Scientist: The target is the ribosomal processing cysteine protease Prp from Treponema, possibly just one domain of it: MTEVTLSCGRNGAVKTCEANGHACSSRKGSDVVCAAVSALLKTAMLVLSHTENVAFDADVSARGKLAFRADMQENLGGPDKIEAESRLRCVADFIRSGVSSVSDEYPGYVLLRENTIG

The starting nanobody, numbered sequentially along its chain, is: QVQLVESGGGVVQAGGSLRLSCAASGSGVLILNMAWYRQAPGNVRRLVAAISHSGSWINYEDSVRGRFTISRDNAENTVSLQMNSLKPEDTAIYYCNVEYLRYSGPEDGDSWGQGTQVTVSS

Folding the sequences together gives this model.
């Protein structure tokens, strides 16, 4: 089973996301789930890496793990803060919606866990 | 698939300075952490400095802290190592290492440069 943990701030902005699981197996449907989750998280990482006023880092050193964190740059205010928050919320919504769709199609193959970090 | 181009090595007197540079390129990849390693004759390759994608995390080997500065330019996917107050003990082959994410498949990895010689004379 693939586990996706999505942690957001109180404003719904993504803070961290981690996908953990064993390598894709030859089980029917397992390869599809692993590929879908990987595509969702990697696309989110790519978007965040090019997002202004967002500090993005990732950890891919462990086999079977995709993890990233994102924060607004320090001392951000006004329109820049509003835009960065909106983009970070959009990424959280993207991951949540995508992972939930995979979970609905393949019951028992992926678990989405959500946390609020305050 | 990630190509690395290193430059900046050479011969310098003790107390001198050198700047190493490494540019990473590759189709369909996101460059993540970048680092410099070095290998002196008869020794294993060891980390000198590492920098995260955002630059918010930087690590230095104790012997270079305060003398070397790692930095990166994400627009150019370039990592640099400013080496000041060089000592004969800094003589080594310096290697660039980058971690990357391949977003069109499951094969993430790292890549190494060919190495550049730094020689510090007494």
């Amino acid at each position: 089973m693939t586990e996706v943990t999505l942690s957001c701030g109180r404003n719904g902005a993504v803070k961290t996301c981690e996908a953990n699981g064993h390598a894709c197996s030859s089980r029917k449907g397992s390869d599809v789930v692993c590929a879908a989750v990987s595509a969702l998280l990697k696309t989110a990482m790519l978007v965040l890496s090019h997002t202004e006023n967002v500090a993005f880092d990732a950890d891919v050193s462990a086999r079977g793990k995709l993890a990233f964190r994102a924060d607004m740059q320090e001392n951000l205010g006004g329109p820049d803060k509003i835009e960065a928050e909106s983009r970070l919320r959009c990424v959280a919504d993207f991951i949540r919606s995508g992972v939930s769709s995979v979970s609905d199609e393949y019951p028992g193959y992926v678990l989405l866990r959500e946390n609020t970090i305050g | 698939q990630v190509q690395l181009v290193e430059s900046g090595g050479g011969v310098v007197q003790a107390g001198g300075s050198l700047r190493l540079s490494c540019a990473a390129s590759g189709s369909g990849v996101l460059i993540l952490n970048m680092a410099w390693y070095r290998q002196a004759p008869g020794n294993v390759r060891r980390l000198v400095a590492a920098i995260s994608h955002s630059g918010s995390w930087i690590n230095y080997e104790d012997s270079v802290r305060g003398r070397f500065t790692i930095s990166r330019d994400n627009a150019e996917n370039t990592v640099s190592l400013q080496m000041n107050s060089l000592k004969p003990e800094d003589t080594a082959i310096y290697y660039c290492n980058v971690e990357y994410l391949r977003y069109s498949g499951p094969e993430d990895g790292d890549s190494w440069g060919q190495g550049t010689q730094v020689t510090v004379s007494s």

Colleague: All the structures and outcomes here are computational predictions, and none comes from an assay.

Scientist: In the first round, is binding better after L30F, or not?

Colleague: Not. It's predicted to be far worse. The binder's Leu30, in CDR1, rests against the target's Ser49 and Phe56. With phenylalanine there, no reliable binding pose emerges. The rigid ring may be too bulky for the space leucine fills, so Leu30 stays.

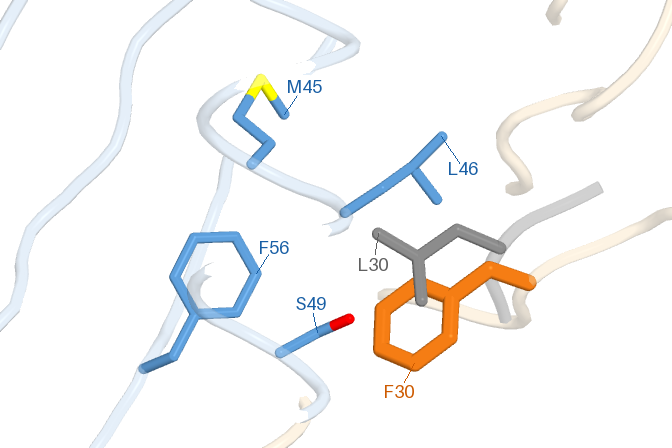
L30F near the target's Met45, Leu46, Ser49 and Phe56, with the old side chain gray, the new one orange and target residues blue. In every panel, a dashed line is a polar contact in that particular model; the text goes by what most predictions agree on, which may be fewer bonds.

Scientist: Is L101Y+D108S, in CDR3, likely to be harmful to binding?

Colleague: Yes, likely very harmful. Leu101 lies against the target's Lys42 and Met45, and tyrosine keeps those contacts while reaching Val60 too. But Asp108 forms a salt bridge with that same lysine, whereas serine makes no lasting contact. Either the larger ring or the lost charge could matter, and this round can't separate them. Neither substitution is kept.

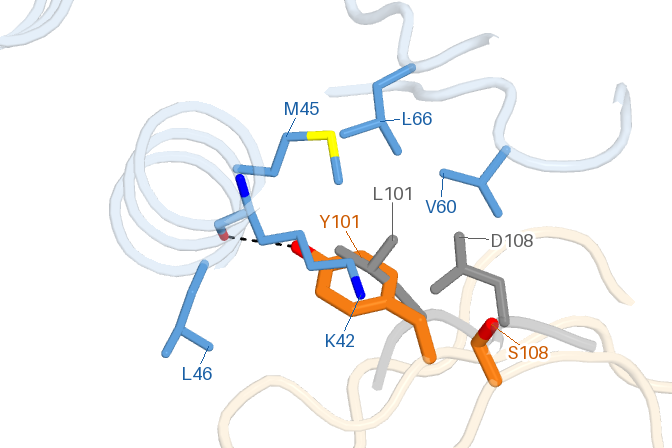
L101Y+D108S with the target's Lys42, Met45, Leu46, Val60 and Leu66.

Scientist: If Y103F went into the binder, would the complex be more or less stable?

Colleague: More stable, by the prediction. Tyr103 in CDR3 packs against the target's helical Leu46, and phenylalanine contacts Lys42 as well. Removing the hydroxyl probably lets the ring settle better against the leucine and the hydrocarbon part of the lysine. The Y103F variant becomes the working design.

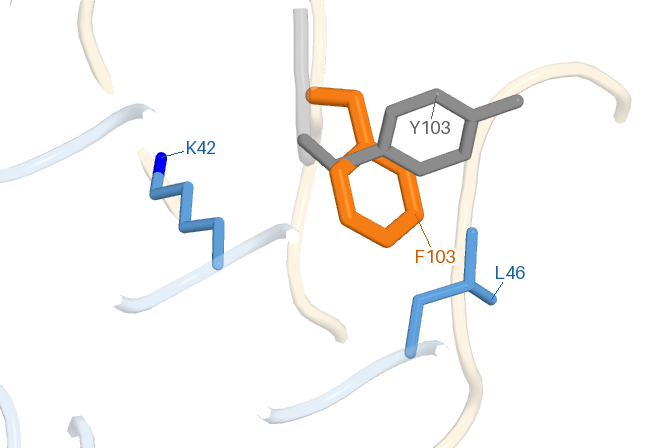
Y103F beside the target's Lys42 and Leu46.

Scientist: Next door, is R102S favourable or unfavourable for binding?

Colleague: Neither; it looks neutral in the model. Arg102 hydrogen-bonds to the target's Lys42 through its own backbone, and serine does the same. The long, charged side chain seems to contribute little. With no gain, the working design keeps its arginine.

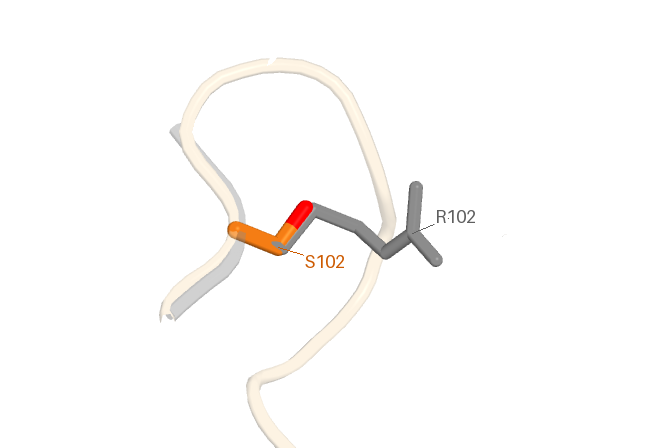
R102S, with no target residue near enough to be drawn.

Scientist: Does G55D+Y100V make binding better, or not?

Colleague: Not. The prediction is worse. Position 55 in CDR2 has no consistent target contact as glycine or aspartate, and position 100 in CDR3 only grazes the target's Val60 as tyrosine or valine. The binder's Glu99 now touches Val60 and comes near the target's like-charged Asp59. Repulsion or altered loop shape might contribute, but the contacts don't settle it. Both substitutions are dropped.

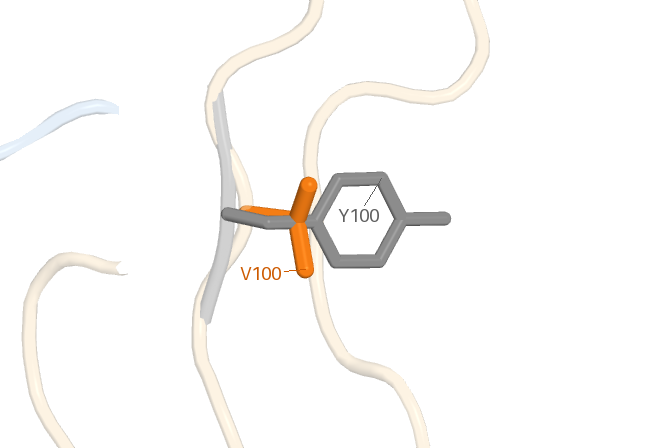
Y100V, with no target residue within drawing range.

Scientist: Is L32V, in CDR1, likely to harm binding?

Colleague: No, it's likely neutral. Leu32 touches Ala58 and Val60 in a target loop, while the shorter valine reaches only Ala58. Other binder residues adjust: Leu30 picks up Met45, and Leu101 trades Lys42 for Val60. That repacking may offset the loss. The working design is unchanged.

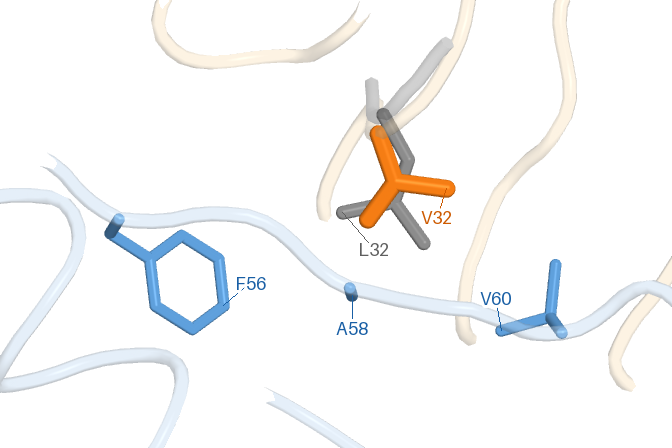
L32V near the target's Phe56, Ala58 and Val60.

Scientist: With S52H in CDR2, would the complex be more or less stable?

Colleague: Much less stable, according to the model. Ser52 hydrogen-bonds to Asp57 on a target strand. Histidine still lies against that aspartate, but the bond is gone. A small hydroxyl apparently meets the carboxylate at a distance and angle that the ring can't reproduce. Ser52 remains.

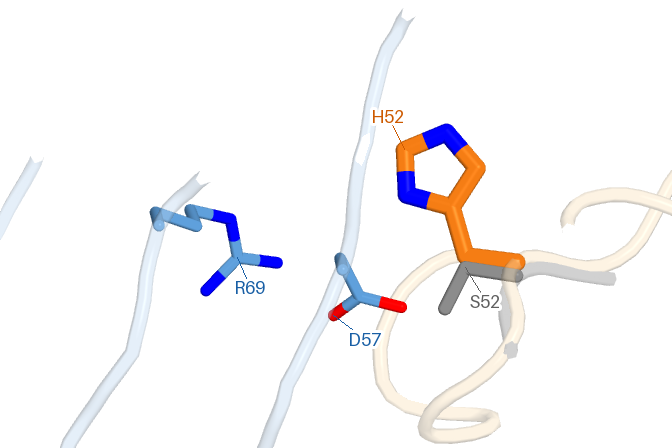
S52H with the target's Asp57 and Arg69.

Scientist: How would you class R102A, favourable or unfavourable?

Colleague: Neither; the computed binding is about the same. Alanine preserves the backbone hydrogen bond to the target's Lys42, just as serine does. That supports the idea that the main chain does the work at this position. The substitution isn't carried forward.

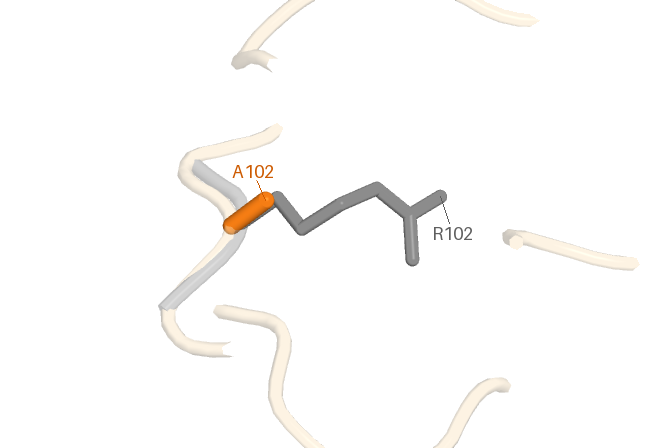
R102A, with no target residue close enough to appear.

Scientist: Is binding better after R102L+F103D, or not?

Colleague: Not. It's expected to be far worse. Leu102 lacks the backbone bond to the target's Lys42 and merely brushes Leu46. Asp103 gives up the ring's packing on Lys42 and Leu46, making only glancing contact with Leu46 and His50. The pose moves, and the binder's Ser54 loses a backbone hydrogen bond to the target's Phe56. I suspect the charge placed on a hydrophobic patch, though leucine may share the blame. Neither is kept.

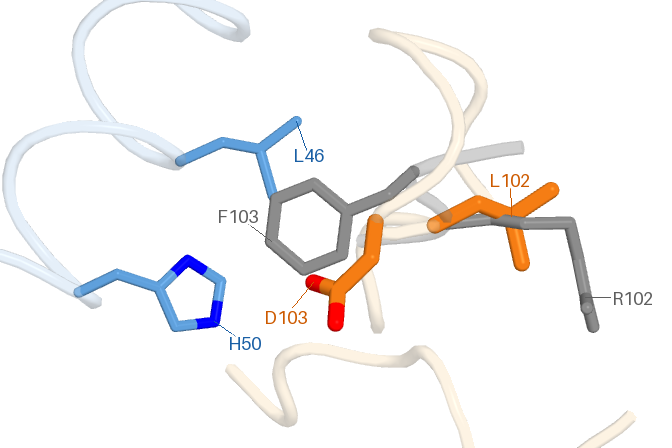
R102L+F103D near the target's Leu46 and His50, with the old binder laid onto the new pose.

Scientist: Back in CDR1, is L30Y likely to be harmful?

Colleague: Yes, the prediction is for severe harm. In place of leucine's packing against the target's Ser49 and Phe56, tyrosine yields no dependable pose, as with phenylalanine. The ring they share is the likelier problem than the hydroxyl. The working design retains Leu30.

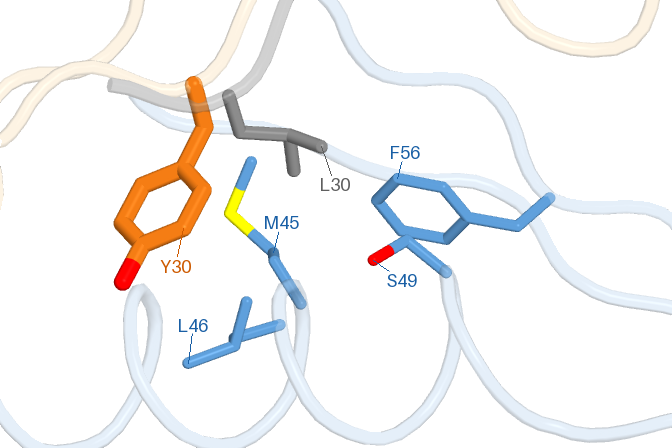
L30Y among the target's Met45, Leu46, Ser49 and Phe56.

Scientist: If D108A went in, would the complex be more or less stable?

Colleague: About equally stable, as modelled. In the working design, Asp108 pairs with the target's Lys42 and touches Val60. Alanine loses the salt bridge but keeps the Val60 contact, and the binder's Leu30 gains Met45. So the bridge appears dispensable. That turns suspicion toward tyrosine in the earlier L101Y+D108S, although alanine isn't serine and the background differs. Asp108 stays.

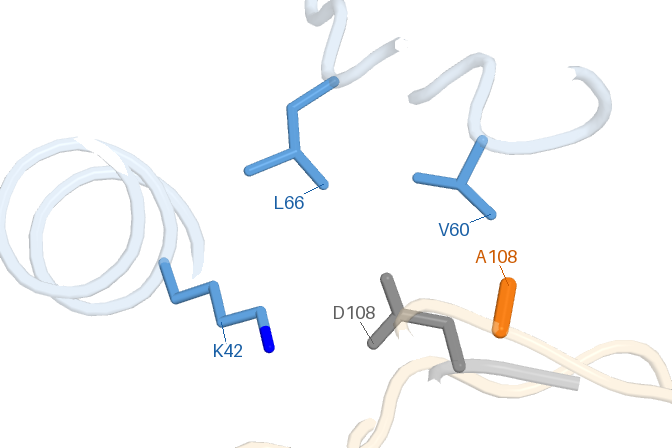
D108A with the target's Lys42, Val60 and Leu66.

Scientist: Is F103Q favourable or unfavourable for binding?

Colleague: Strongly unfavourable in the prediction. Glutamine still touches the target's Leu46 but loses phenylalanine's packing on Lys42, and the binder's Arg102 loses its backbone bond to that lysine. Even an uncharged polar side chain seems a poor replacement, perhaps because the ring both covers the helix surface and holds the loop in place. Phe103 is retained.

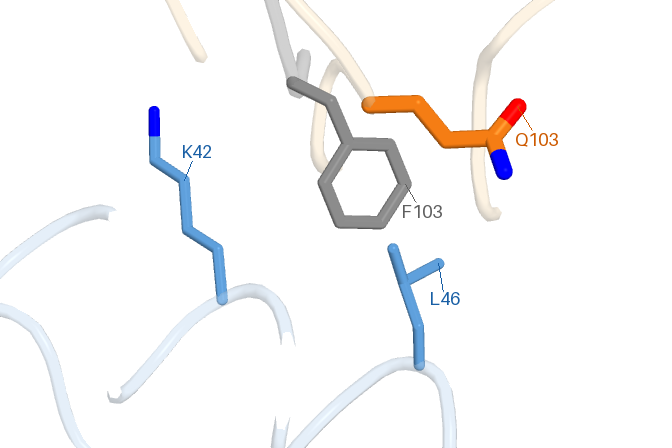
F103Q beside the target's Lys42 and Leu46.

Scientist: In CDR2, is binding better after S54R, or not?

Colleague: Not. It's computed to be far worse. Ser54 fits closely along the target's strand, packing on Ala55, bonding backbone to backbone with Phe56, and hydrogen-bonding to Asp57 through both backbone and side chain. Arginine might seem a natural partner for aspartate, yet it gives no trustworthy pose. It is probably too long for this tight arrangement, and it isn't adopted.

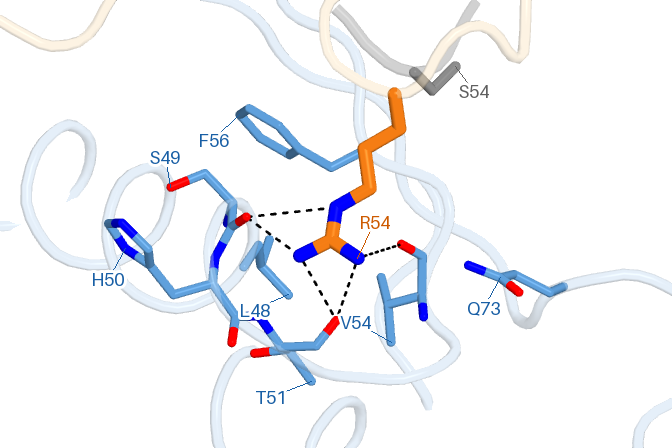
S54R with nearby target residues, including Ser49, His50, Val54, Phe56 and Gln73.

Scientist: Is S54W, at the same position, likely to be harmful?

Colleague: Yes, likely very harmful. Again the model can't place the binder with confidence. Tryptophan lacks the hydroxyl that bonds to the target's Asp57, and its bulk could keep the backbones apart. It differs chemically from arginine, so size or the missing hydroxyl is the plausible common cause. Ser54 stays.

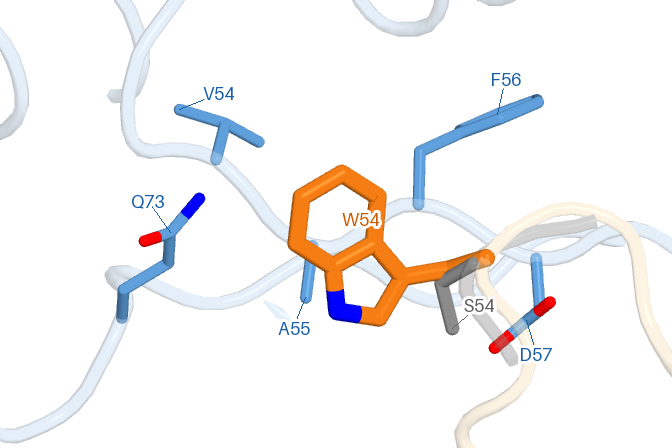
S54W near the target's Val54, Ala55, Phe56, Asp57 and Gln73.

Scientist: Would H53Y+D108T leave the complex more or less stable?

Colleague: The prediction is about equally stable. In CDR2, tyrosine keeps His53's packing on the target's Ser49 and Phe56 and its backbone bond to Asp57, while the side-chain hydrogen bond moves from the backbone of Phe56 to that of Ser49. Thr108 still touches the target's Val60 and exchanges the Lys42 salt bridge for a hydrogen bond to Val60's backbone. These may be even trades, or opposing effects that cancel. The working design stands.

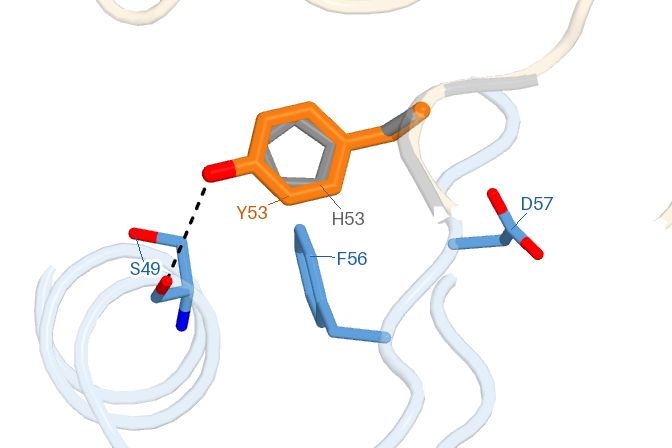
H53Y with the target's Ser49, Phe56 and Asp57.

Scientist: Is L32F+S54N favourable or unfavourable?

Colleague: It's predicted to be very unfavourable. Leu32 normally packs on the target's Ala58 and Val60, and Ser54 bonds to its Phe56 and Asp57. With both enlarged, no convincing pose is found. Asparagine would fit the pattern of larger residues faring badly at 54, but phenylalanine could also crowd the target loop, so I can't single out either. Both are discarded.

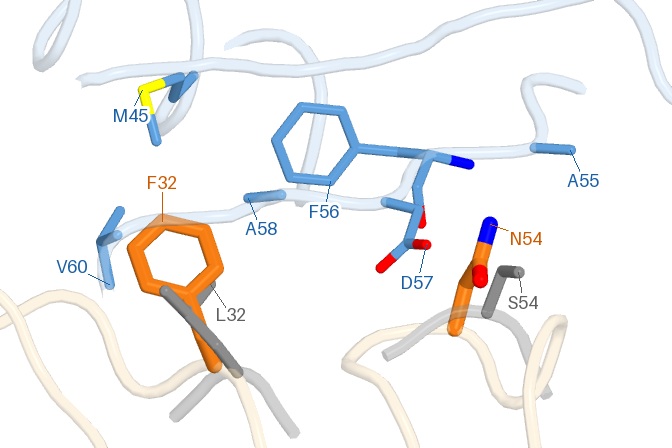
L32F+S54N with the target's Met45, Ala55, Phe56, Asp57, Ala58 and Val60.

Scientist: Is binding better after W57E+R102S, or not?

Colleague: Better, yes, and by a large predicted margin. The binder's Trp57 in CDR2 makes no stable target contact, whereas glutamate forms a salt bridge with the target's Arg69, despite lying near its like-charged Asp57. Ser102 keeps the backbone bond to Lys42. Since R102S alone looks neutral on this same design, W57E probably supplies the gain.

Elsewhere, the binder's Asn33 gains a hydrogen bond to the target's Asp59, and Glu99 bonds to the backbone of Val60. Glu99 also approaches Asp59, so that proximity, seen with G55D+Y100V too, is evidently tolerable here. Leu32 loses its Val60 contact and Leu101 its Lys42 contact. Both substitutions enter the working design.

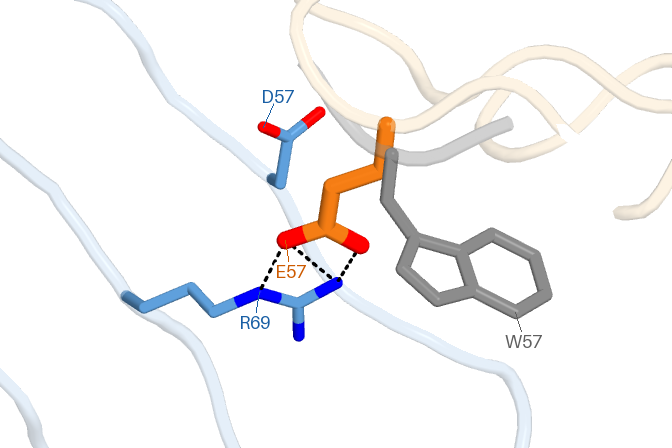
W57E with the target's Asp57 and Arg69.

Scientist: Which design comes out best overall?

Colleague: That one, carrying W57E+R102S+Y103F. It is predicted to bind far better than the start, with a confidently modelled interface. Its sequence is: QVQLVESGGGVVQAGGSLRLSCAASGSGVLILNMAWYRQAPGNVRRLVAAISHSGSEINYEDSVRGRFTISRDNAENTVSLQMNSLKPEDTAIYYCNVEYLSFSGPEDGDSWGQGTQVTVSS

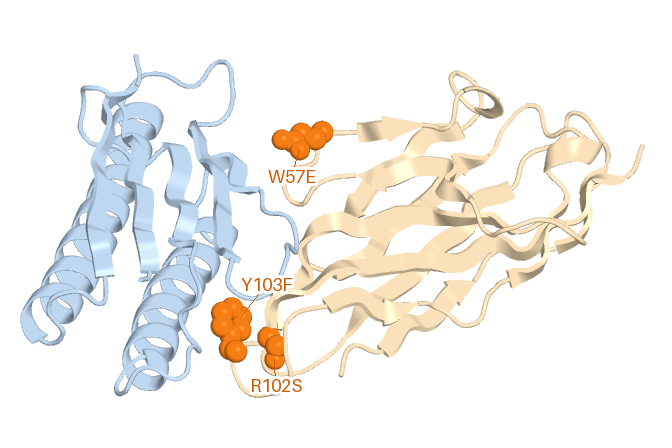
The final complex, with the target pale blue, the binder pale orange and the side chains that differ from the start as orange spheres.

Scientist: So what does this target want from a binder?

Colleague: Along the target's strand from Ala55 to Asp57, the predictions favour a close-fitting CDR2, with small hydroxyl side chains at binder positions 52 and 54. Ser56 also bonds to the aspartate, though it is never varied. A ring at 53 suits the surface of Ser49 and Phe56, and glutamate at binder position 57 complements the target's Arg69.

Against the target's helix, they favour hydrophobic packing: leucine at 30, phenylalanine at 103 over Lys42 and Leu46, and, less certainly, leucine at 101 on Met45. Position 32 accepts leucine or valine beside the target's Ala58. Position 102 contributes through its backbone and takes arginine, serine or alanine, while the salt bridge from 108 appears optional.

What the predictions argue against is an aromatic ring at 30, bulky replacements for the serines at 52 and 54, and a polar or acidic side chain in place of the ring at 103.